# Fitting a nanobody to the death-on-curing protein

This site on the bacterial death-on-curing protein poses a mixed chemical problem: its helices and loops place hydrophobic side chains beside acidic and basic ones. A binder must cover the nonpolar surface while leaving nearby charges paired or exposed to water. All structures and binding effects here were predicted, not measured, and may be mistaken.

Target sequence: MAQRVAHAGRFVMPSGDGISPVCFDGREDDVARSIVGIHDLVVRIRGFNPTLSGSQVDELSGRVMAVVVCSFCTMFGVAPTERFGDIFDQIAFFAEHLAKDHVFHDGNKRTTLLVSLAFLARSGCIVDMPDMDSPEDNEMYRWIQDTVTGERTQNDLAEDLRRNSVMRSAE

Starting nanobody, the first lead: QVQLVESGGGLVQSGDSLRLSCTASGRNVRLYAMGWYRQAPGKRRELVADIGFGGGTKYADSVKGRFTISRDNTKDTVYLQMNSLKPEDTAVYYCNALDLIFDRHYWGKGTQVTVSS

A model of the two together, with the target as the first chain:
Amino acid sequence: MAQRVAHAGRFVMPSGDGISPVCFDGREDDVARSIVGIHDLVVRIRGFNPTLSGSQVDELSGRVMAVVVCSFCTMFGVAPTERFGDIFDQIAFFAEHLAKDHVFHDGNKRTTLLVSLAFLARSGCIVDMPDMDSPEDNEMYRWIQDTVTGERTQNDLAEDLRRNSVMRSAE
Amino acid sequence: QVQLVESGGGLVQSGDSLRLSCTASGRNVRLYAMGWYRQAPGKRRELVADIGFGGGTKYADSVKGRFTISRDNTKDTVYLQMNSLKPEDTAVYYCNALDLIFDRHYWGKGTQVTVSS
């Protein structure tokens, strides 16, 4: 069964027949702020942390911007569709860099998990995993962790995502 | 939670201008793109324009060149300047705040814009 690939600023890659990488040129700041919002949710669920101030939002958004641009934007004339084979390659790159870079003092891997799932869902992909008692027991959390420690490569993470994703049936 | 309060709607004649305002309040309004959607009777709600905190804009093709969105981040207020209004622009206009990755929308109550011929 041939897999349909999203179009409209995203190009079909010839290899792999995967879903095309996404591009957020011109909206990279909005992407960065949404990541910060997901992180804020992660830390608030775990405790009684105060709401981020406006300047804290601006600062954290600035910290994630490099990963956002490298993952989701045209760089030196080269679009994400030219740098990544499919969305799974793209999200694996994104997840490794976001989780490794210590952008957030706490909750880096959990934030990375939730943001990665949200990007895949936006592209019509649901990662099929059982619910667990703790996020740390989640299989994708462990894939991200192993990539961060170097136990598995970025390509291994992409393959894990690819193997365990199903397309939403409703178009 | 984000609360959105619109103002500036009304009845105008074809060719007139109108300016809508929307003020956001709540936690971390800087996280959201803000903008305007509209819904005419019997039609789906559609994007008119939005603007990110950093100034990136998007417009529906039907309003390009006539409508201008702007944002004053010191007041957490977004404005829609609507020029050269047409009867086709008649709708309820809703202020919107958007978390881009989750595709999560927060909505105002809406303000009626009616353009007579």

Numbering is sequential along each chain, not an antibody scheme. Mutations are always in the binder; abbreviated residues are the target's unless marked otherwise.

## Candidate 1

Asparagine 28 to leucine, arginine 30 to serine and isoleucine 101 to valine changed residues touching Leu52, Asp58 and Ile38, respectively. The modelled interface deteriorated sharply. No reliable pose emerged, perhaps partly because serine could not keep the Asp58 salt bridge.

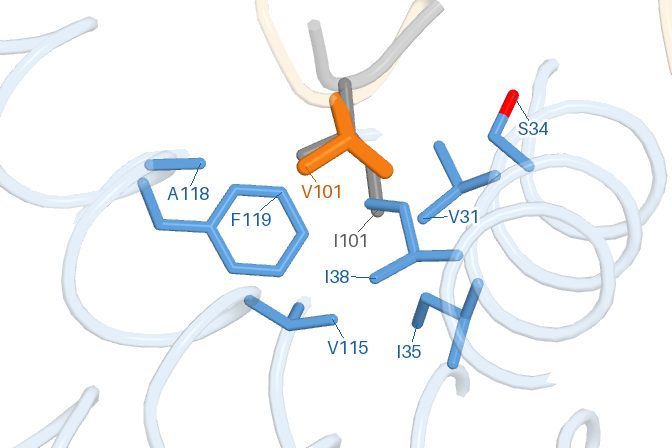
Isoleucine 101 to valine near Ile38 and Phe119, with the old side chain gray, the new orange and target residues blue. In every panel, a dashed line is a polar contact in that particular model; the description keeps to bonds found in a majority of the models.

## Candidate 2

Asparagine 28 to aspartate, arginine 30 to tryptophan, lysine 58 to arginine and phenylalanine 102 to lysine altered neighbours of Val57, Asp58, Arg27 and Ile38, respectively. Predicted binding was far weaker, and the placement uncertain. Putting charges against hydrophobic surface may have contributed.

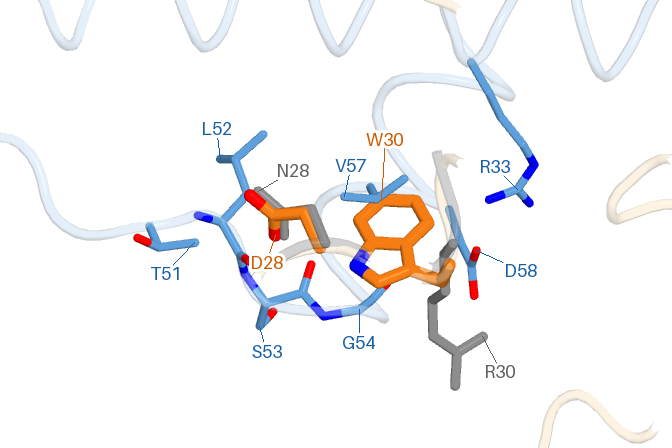
Arginine 30 to tryptophan and asparagine 28 to aspartate, overlaid on the earlier pose near Leu52 and Asp58.

## Candidate 3

Asparagine 28 to arginine and arginine 30 to glycine replaced partners of Leu52 and Asp58, while isoleucine 101 to methionine changed one of Phe119. The combination was expected to hurt badly. With no dependable pose, the missing salt bridge was only a possible cause.

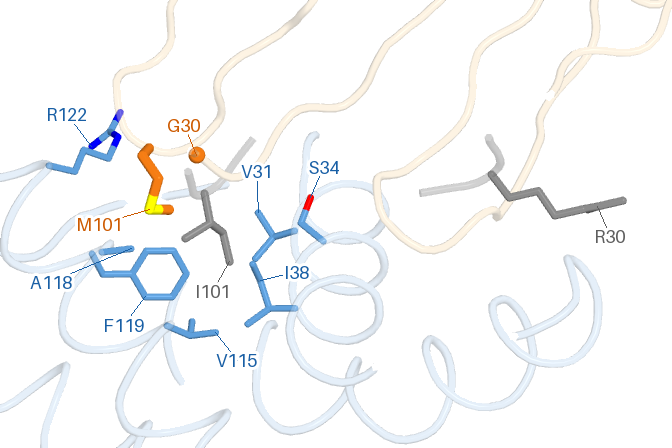
Isoleucine 101 to methionine and arginine 30 to glycine, with Ser34, Ile38 and Phe119.

## Candidate 4

Leucine 31 to isoleucine, lysine 58 to asparagine and phenylalanine 102 to leucine altered neighbours of Val36, Arg27 and Ile38; aspartate 99 to phenylalanine replaced a hydrogen-bond partner of Ser34. Predicted binding was about unchanged, and the current lead stayed. The new ring lay against Ser34, Gly37 and Ile38, while binder Leu102 only grazed Ala118, so gains and losses may have cancelled.

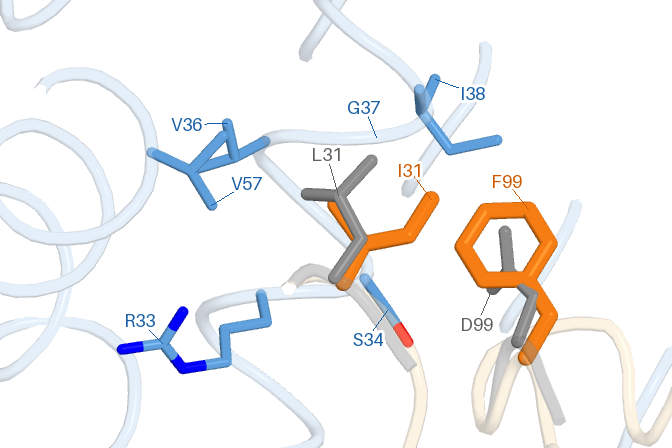
Leucine 31 to isoleucine and aspartate 99 to phenylalanine near Arg33, Gly37 and Ile38.

## Candidate 5

Leucine 31 to tyrosine, phenylalanine 53 to leucine, glycine 56 to serine and isoleucine 101 to alanine changed residues beside Gly37, Arg33, Gly26 and Ile38, respectively. The candidate was predicted to bind much more weakly. It had no settled orientation; alanine possibly left too much hydrophobic surface unfilled.

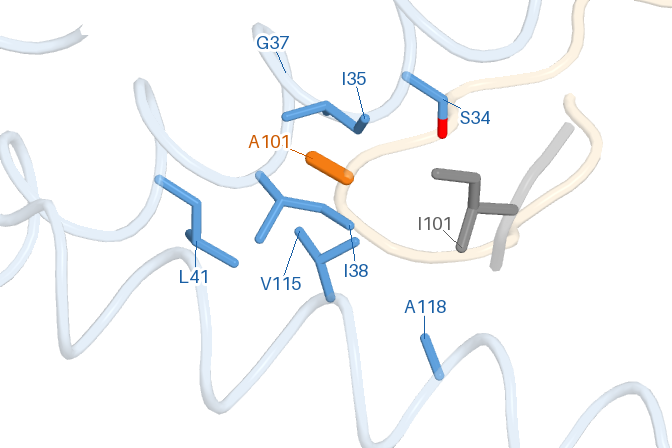
Isoleucine 101 to alanine, overlaid on the earlier pose near Ile35, Ile38 and Ala118.

## Candidate 6

Leucine 31 to serine and phenylalanine 102 to asparagine replaced residues resting against Val57 and Ile38; glycine 54 to tyrosine changed one whose backbone bonded to Asp29. A large deterioration of the modelled interface followed. No pose was convincing, plausibly because two hydrophobic contacts had turned polar.

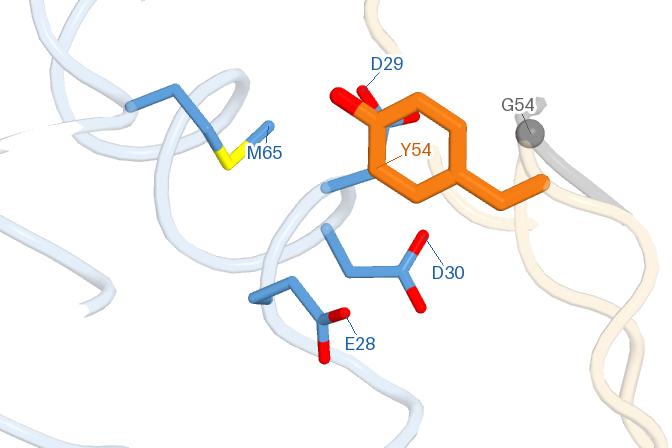
Glycine 54 to tyrosine, overlaid on the earlier pose near Asp29 and Asp30.

## Candidate 7

Leucine 31 to phenylalanine, aspartate 50 to glutamate, leucine 100 to valine and isoleucine 101 to methionine reshaped partners of Gly37, Arg27, Val31 and Ile38, respectively. Together they were expected to hurt severely. The binder could not be placed reliably, suggesting that shape mattered even with charge and hydrophobicity preserved.

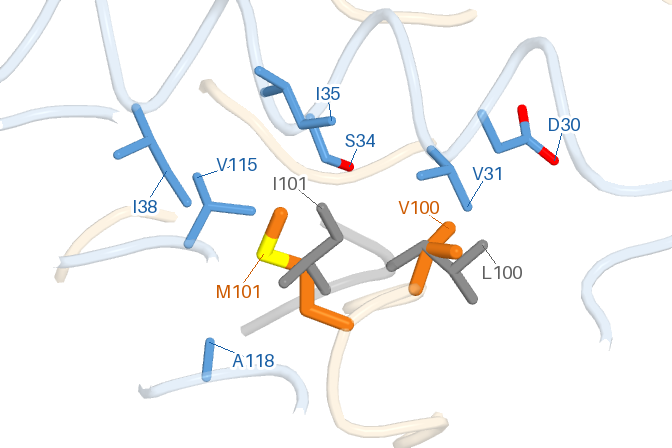
Isoleucine 101 to methionine and leucine 100 to valine near Val31 and Ile38.

## Candidate 8

Phenylalanine 53 to tryptophan, lysine 58 to arginine, aspartate 99 to phenylalanine and isoleucine 101 to valine changed neighbours of Arg33, Arg27, Ser34 and Phe119, respectively. The modelled interface improved, and this became the current lead.

Binder Phe99 covered Ser34, Gly37 and Ile38, binder Val101 kept the backbone hydrogen bond to Ser34, and binder Trp53 stayed against Arg33. Added helix coverage may have outweighed repulsion between binder Arg58 and target Arg27, although no mutation was tested alone.

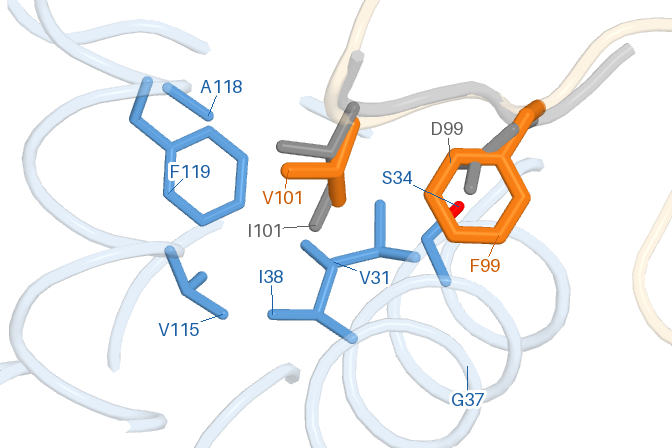
Isoleucine 101 to valine and aspartate 99 to phenylalanine near Ser34, Gly37 and Ile38.

## Candidate 9

Aspartate 50 to asparagine and aspartate 103 to proline replaced salt-bridge partners of Arg27 and Arg122; leucine 100 to phenylalanine enlarged a residue against Val31. Much weaker binding was predicted. The pose was unresolved, perhaps because both target arginines lost their countercharges.

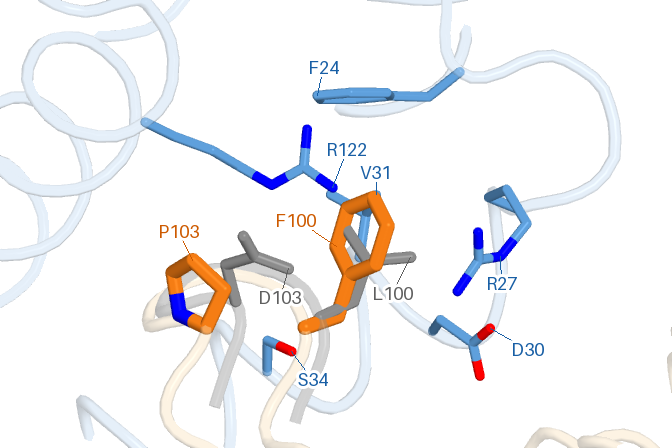
Leucine 100 to phenylalanine and aspartate 103 to proline near Val31 and Arg122.

## Candidate 10

Phenylalanine 99 to threonine, valine 101 to arginine and phenylalanine 102 to leucine changed three residues touching Ile38. The modelled interface deteriorated greatly. No trustworthy pose remained; burying arginine in a hydrophobic patch was probably costly.

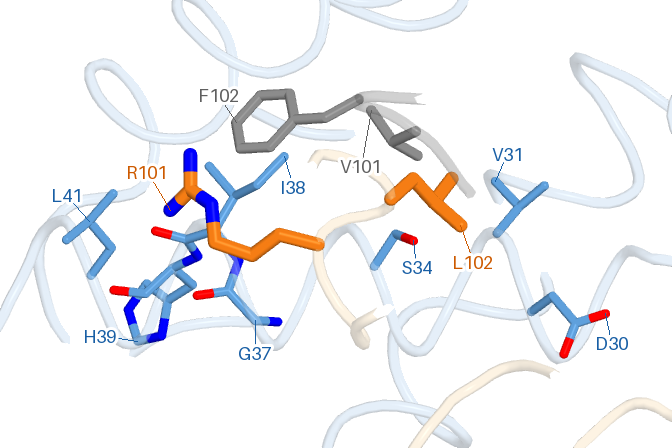
Valine 101 to arginine and phenylalanine 102 to leucine, overlaid on the earlier pose near Ser34 and Ile38.

## Candidate 11

Arginine 27 to threonine, glycine 54 to asparagine and phenylalanine 99 to serine altered partners of Thr51, Asp29 and Ile38, respectively. These were expected to hurt substantially. The asparagine met Asp29, but the threonine made no lasting contact and the serine merely brushed Ser34, suggesting too little surface was buried.

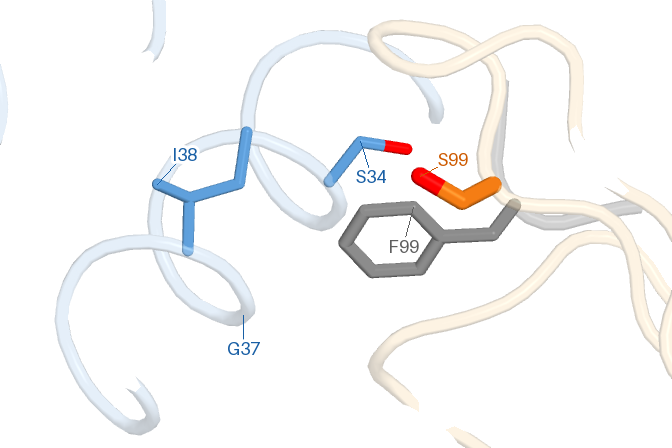
Phenylalanine 99 to serine beside Ser34, Gly37 and Ile38.

## Candidate 12

Asparagine 28 to leucine replaced a residue hydrogen-bonded to the Leu52 backbone. Alanine 33 to isoleucine and glycine 56 to serine enlarged residues that scarcely reached Asp30 and Gly26. The candidate was predicted to bind more tightly and became the current lead.

The leucine nestled against Leu52 and Val57, the isoleucine met Arg27 and Asp30, and the serine hydrogen-bonded to Asp30. Together they probably filled loose spaces, offsetting a lost bond between binder Gly54 and target Asp29.

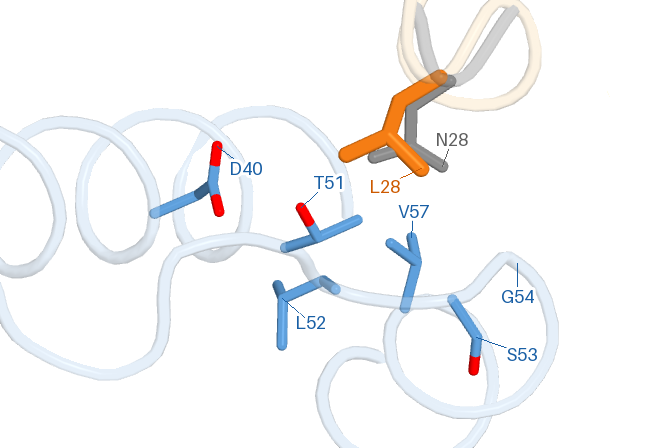
Asparagine 28 to leucine beside Leu52 and Val57.

## Candidate 13

Arginine 30 to isoleucine, leucine 31 to proline, arginine 58 to asparagine and leucine 100 to alanine changed neighbours of Asp58, Gly37, Arg27 and Val31, respectively. Predicted binding weakened sharply. The pose shifted, bringing the isoleucine onto Gly37, Ile38 and Leu41, while the alanine made only faint contact. The Asp58 salt bridge may have helped hold the earlier orientation.

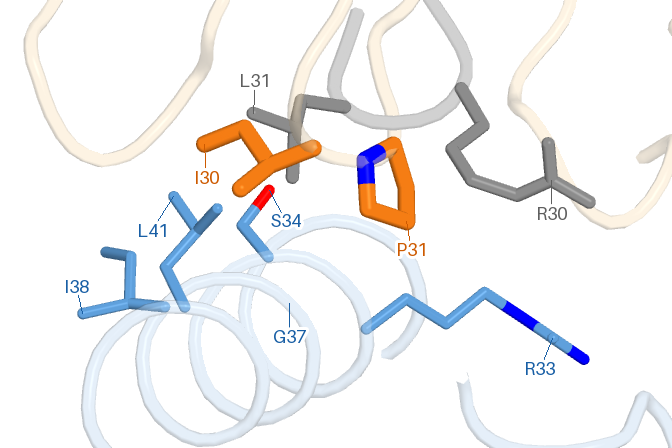
Arginine 30 to isoleucine and leucine 31 to proline near Arg33 and Ile38, with the old binder overlaid on the new pose.

## Candidate 14

Glycine 52 to asparagine enlarged a residue skimming Arg27 and Asp30; phenylalanine 99 to threonine and leucine 100 to valine shortened partners of Ile38 and Val31. The set was expected to hurt greatly. Reduced hydrophobic coverage was a plausible cause, but the pose was too uncertain to tell.

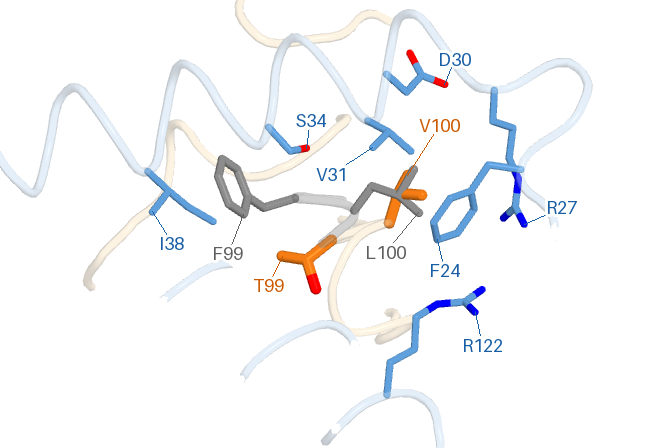
Leucine 100 to valine and phenylalanine 99 to threonine near Val31, Ser34 and Ile38.

## Candidate 15

Aspartate 50 to glutamine replaced the partner of Arg27; phenylalanine 99 to serine and phenylalanine 102 to isoleucine replaced rings against Ile38. The modelled interface deteriorated markedly. The glutamine and serine hydrogen-bonded to Arg27 and Ser34, and the isoleucine kept Ile38 but lost Ala118. Hydrogen bonds apparently could not replace a salt bridge and aromatic packing.

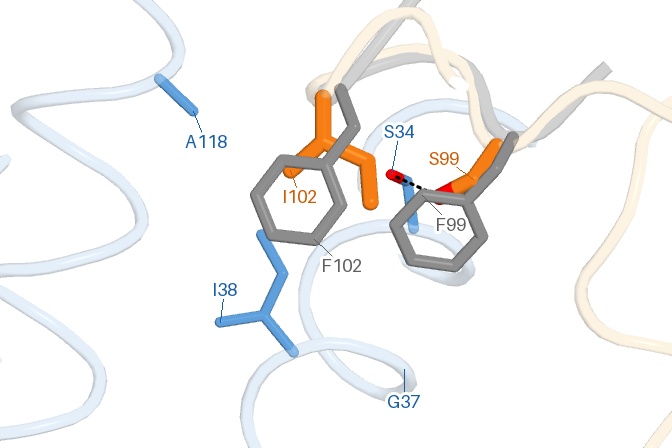
Phenylalanine 99 to serine and phenylalanine 102 to isoleucine near Ser34, Ile38 and Ala118.

## Candidate 16

Arginine 30 to histidine, aspartate 50 to tryptophan and aspartate 103 to isoleucine changed the charged partners of Asp58, Arg27 and Arg122. This binder was predicted to bind far more weakly. It lacked a credible pose, probably reflecting the removal of three salt bridges.

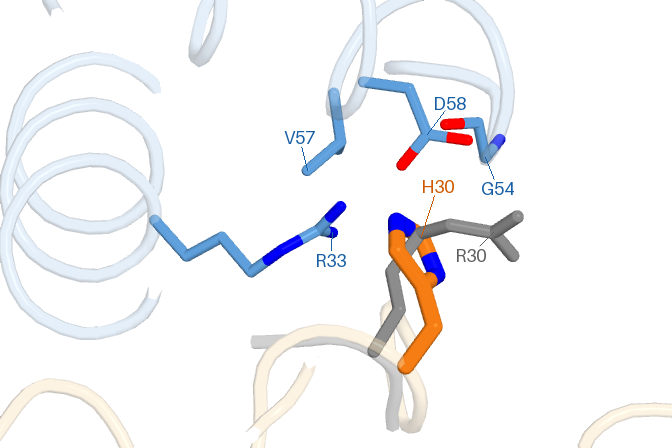
Arginine 30 to histidine, overlaid on the earlier pose near Arg33 and Asp58.

## Candidate 17

Glycine 52 to valine, phenylalanine 99 to leucine and leucine 100 to phenylalanine altered residues beside Asp30, Ile38 and Val31, respectively. They were expected to hurt considerably. No clear pose emerged to explain why, though the redistributed bulk may have fitted poorly.

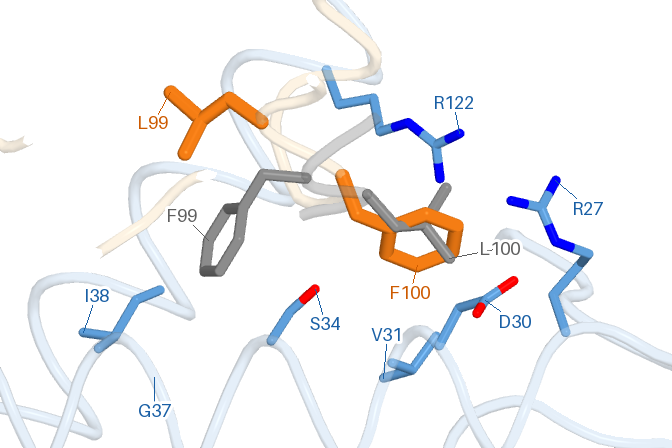
Leucine 100 to phenylalanine and phenylalanine 99 to leucine near Val31, Ser34 and Ile38.

## What the predictions favor

Candidate 12, which also carried the mutations of candidate 8, was best overall and was predicted to bind far more tightly than the starting nanobody.

Final sequence: QVQLVESGGGLVQSGDSLRLSCTASGRLVRLYIMGWYRQAPGKRRELVADIGWGGSTRYADSVKGRFTISRDNTKDTVYLQMNSLKPEDTAVYYCNALFLVFDRHYWGKGTQVTVSS

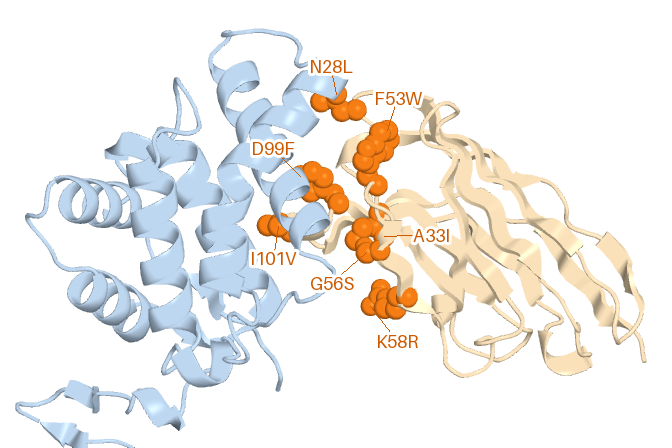
The final complex, with the target pale blue, the binder pale orange and side chains differing from the start as orange spheres.

The predictions favor a hydrophobic CDR3 loop, with binder Phe99, Leu100, Val101 and Phe102 covering target Val31, Ile38, Ala118 and Phe119 and making backbone hydrogen bonds to target Ser34 and Arg122. Around it, binder Arg30, Asp50 and Asp103 paired with target Asp58, Arg27 and Arg122, respectively, and binder Arg27 with target Asp40. Binder Leu28, Leu31, Ile33 and Trp53 added packing, and binder Ser56 a hydrogen bond.

Because mutations came in groups, individual preferences remain inferences. On the binder, the predictions argue against removing those salt bridges, shrinking Phe99, resizing Leu100, enlarging Gly52 or Gly54, straying from valine or isoleucine at 101, or making position 102 polar or charged.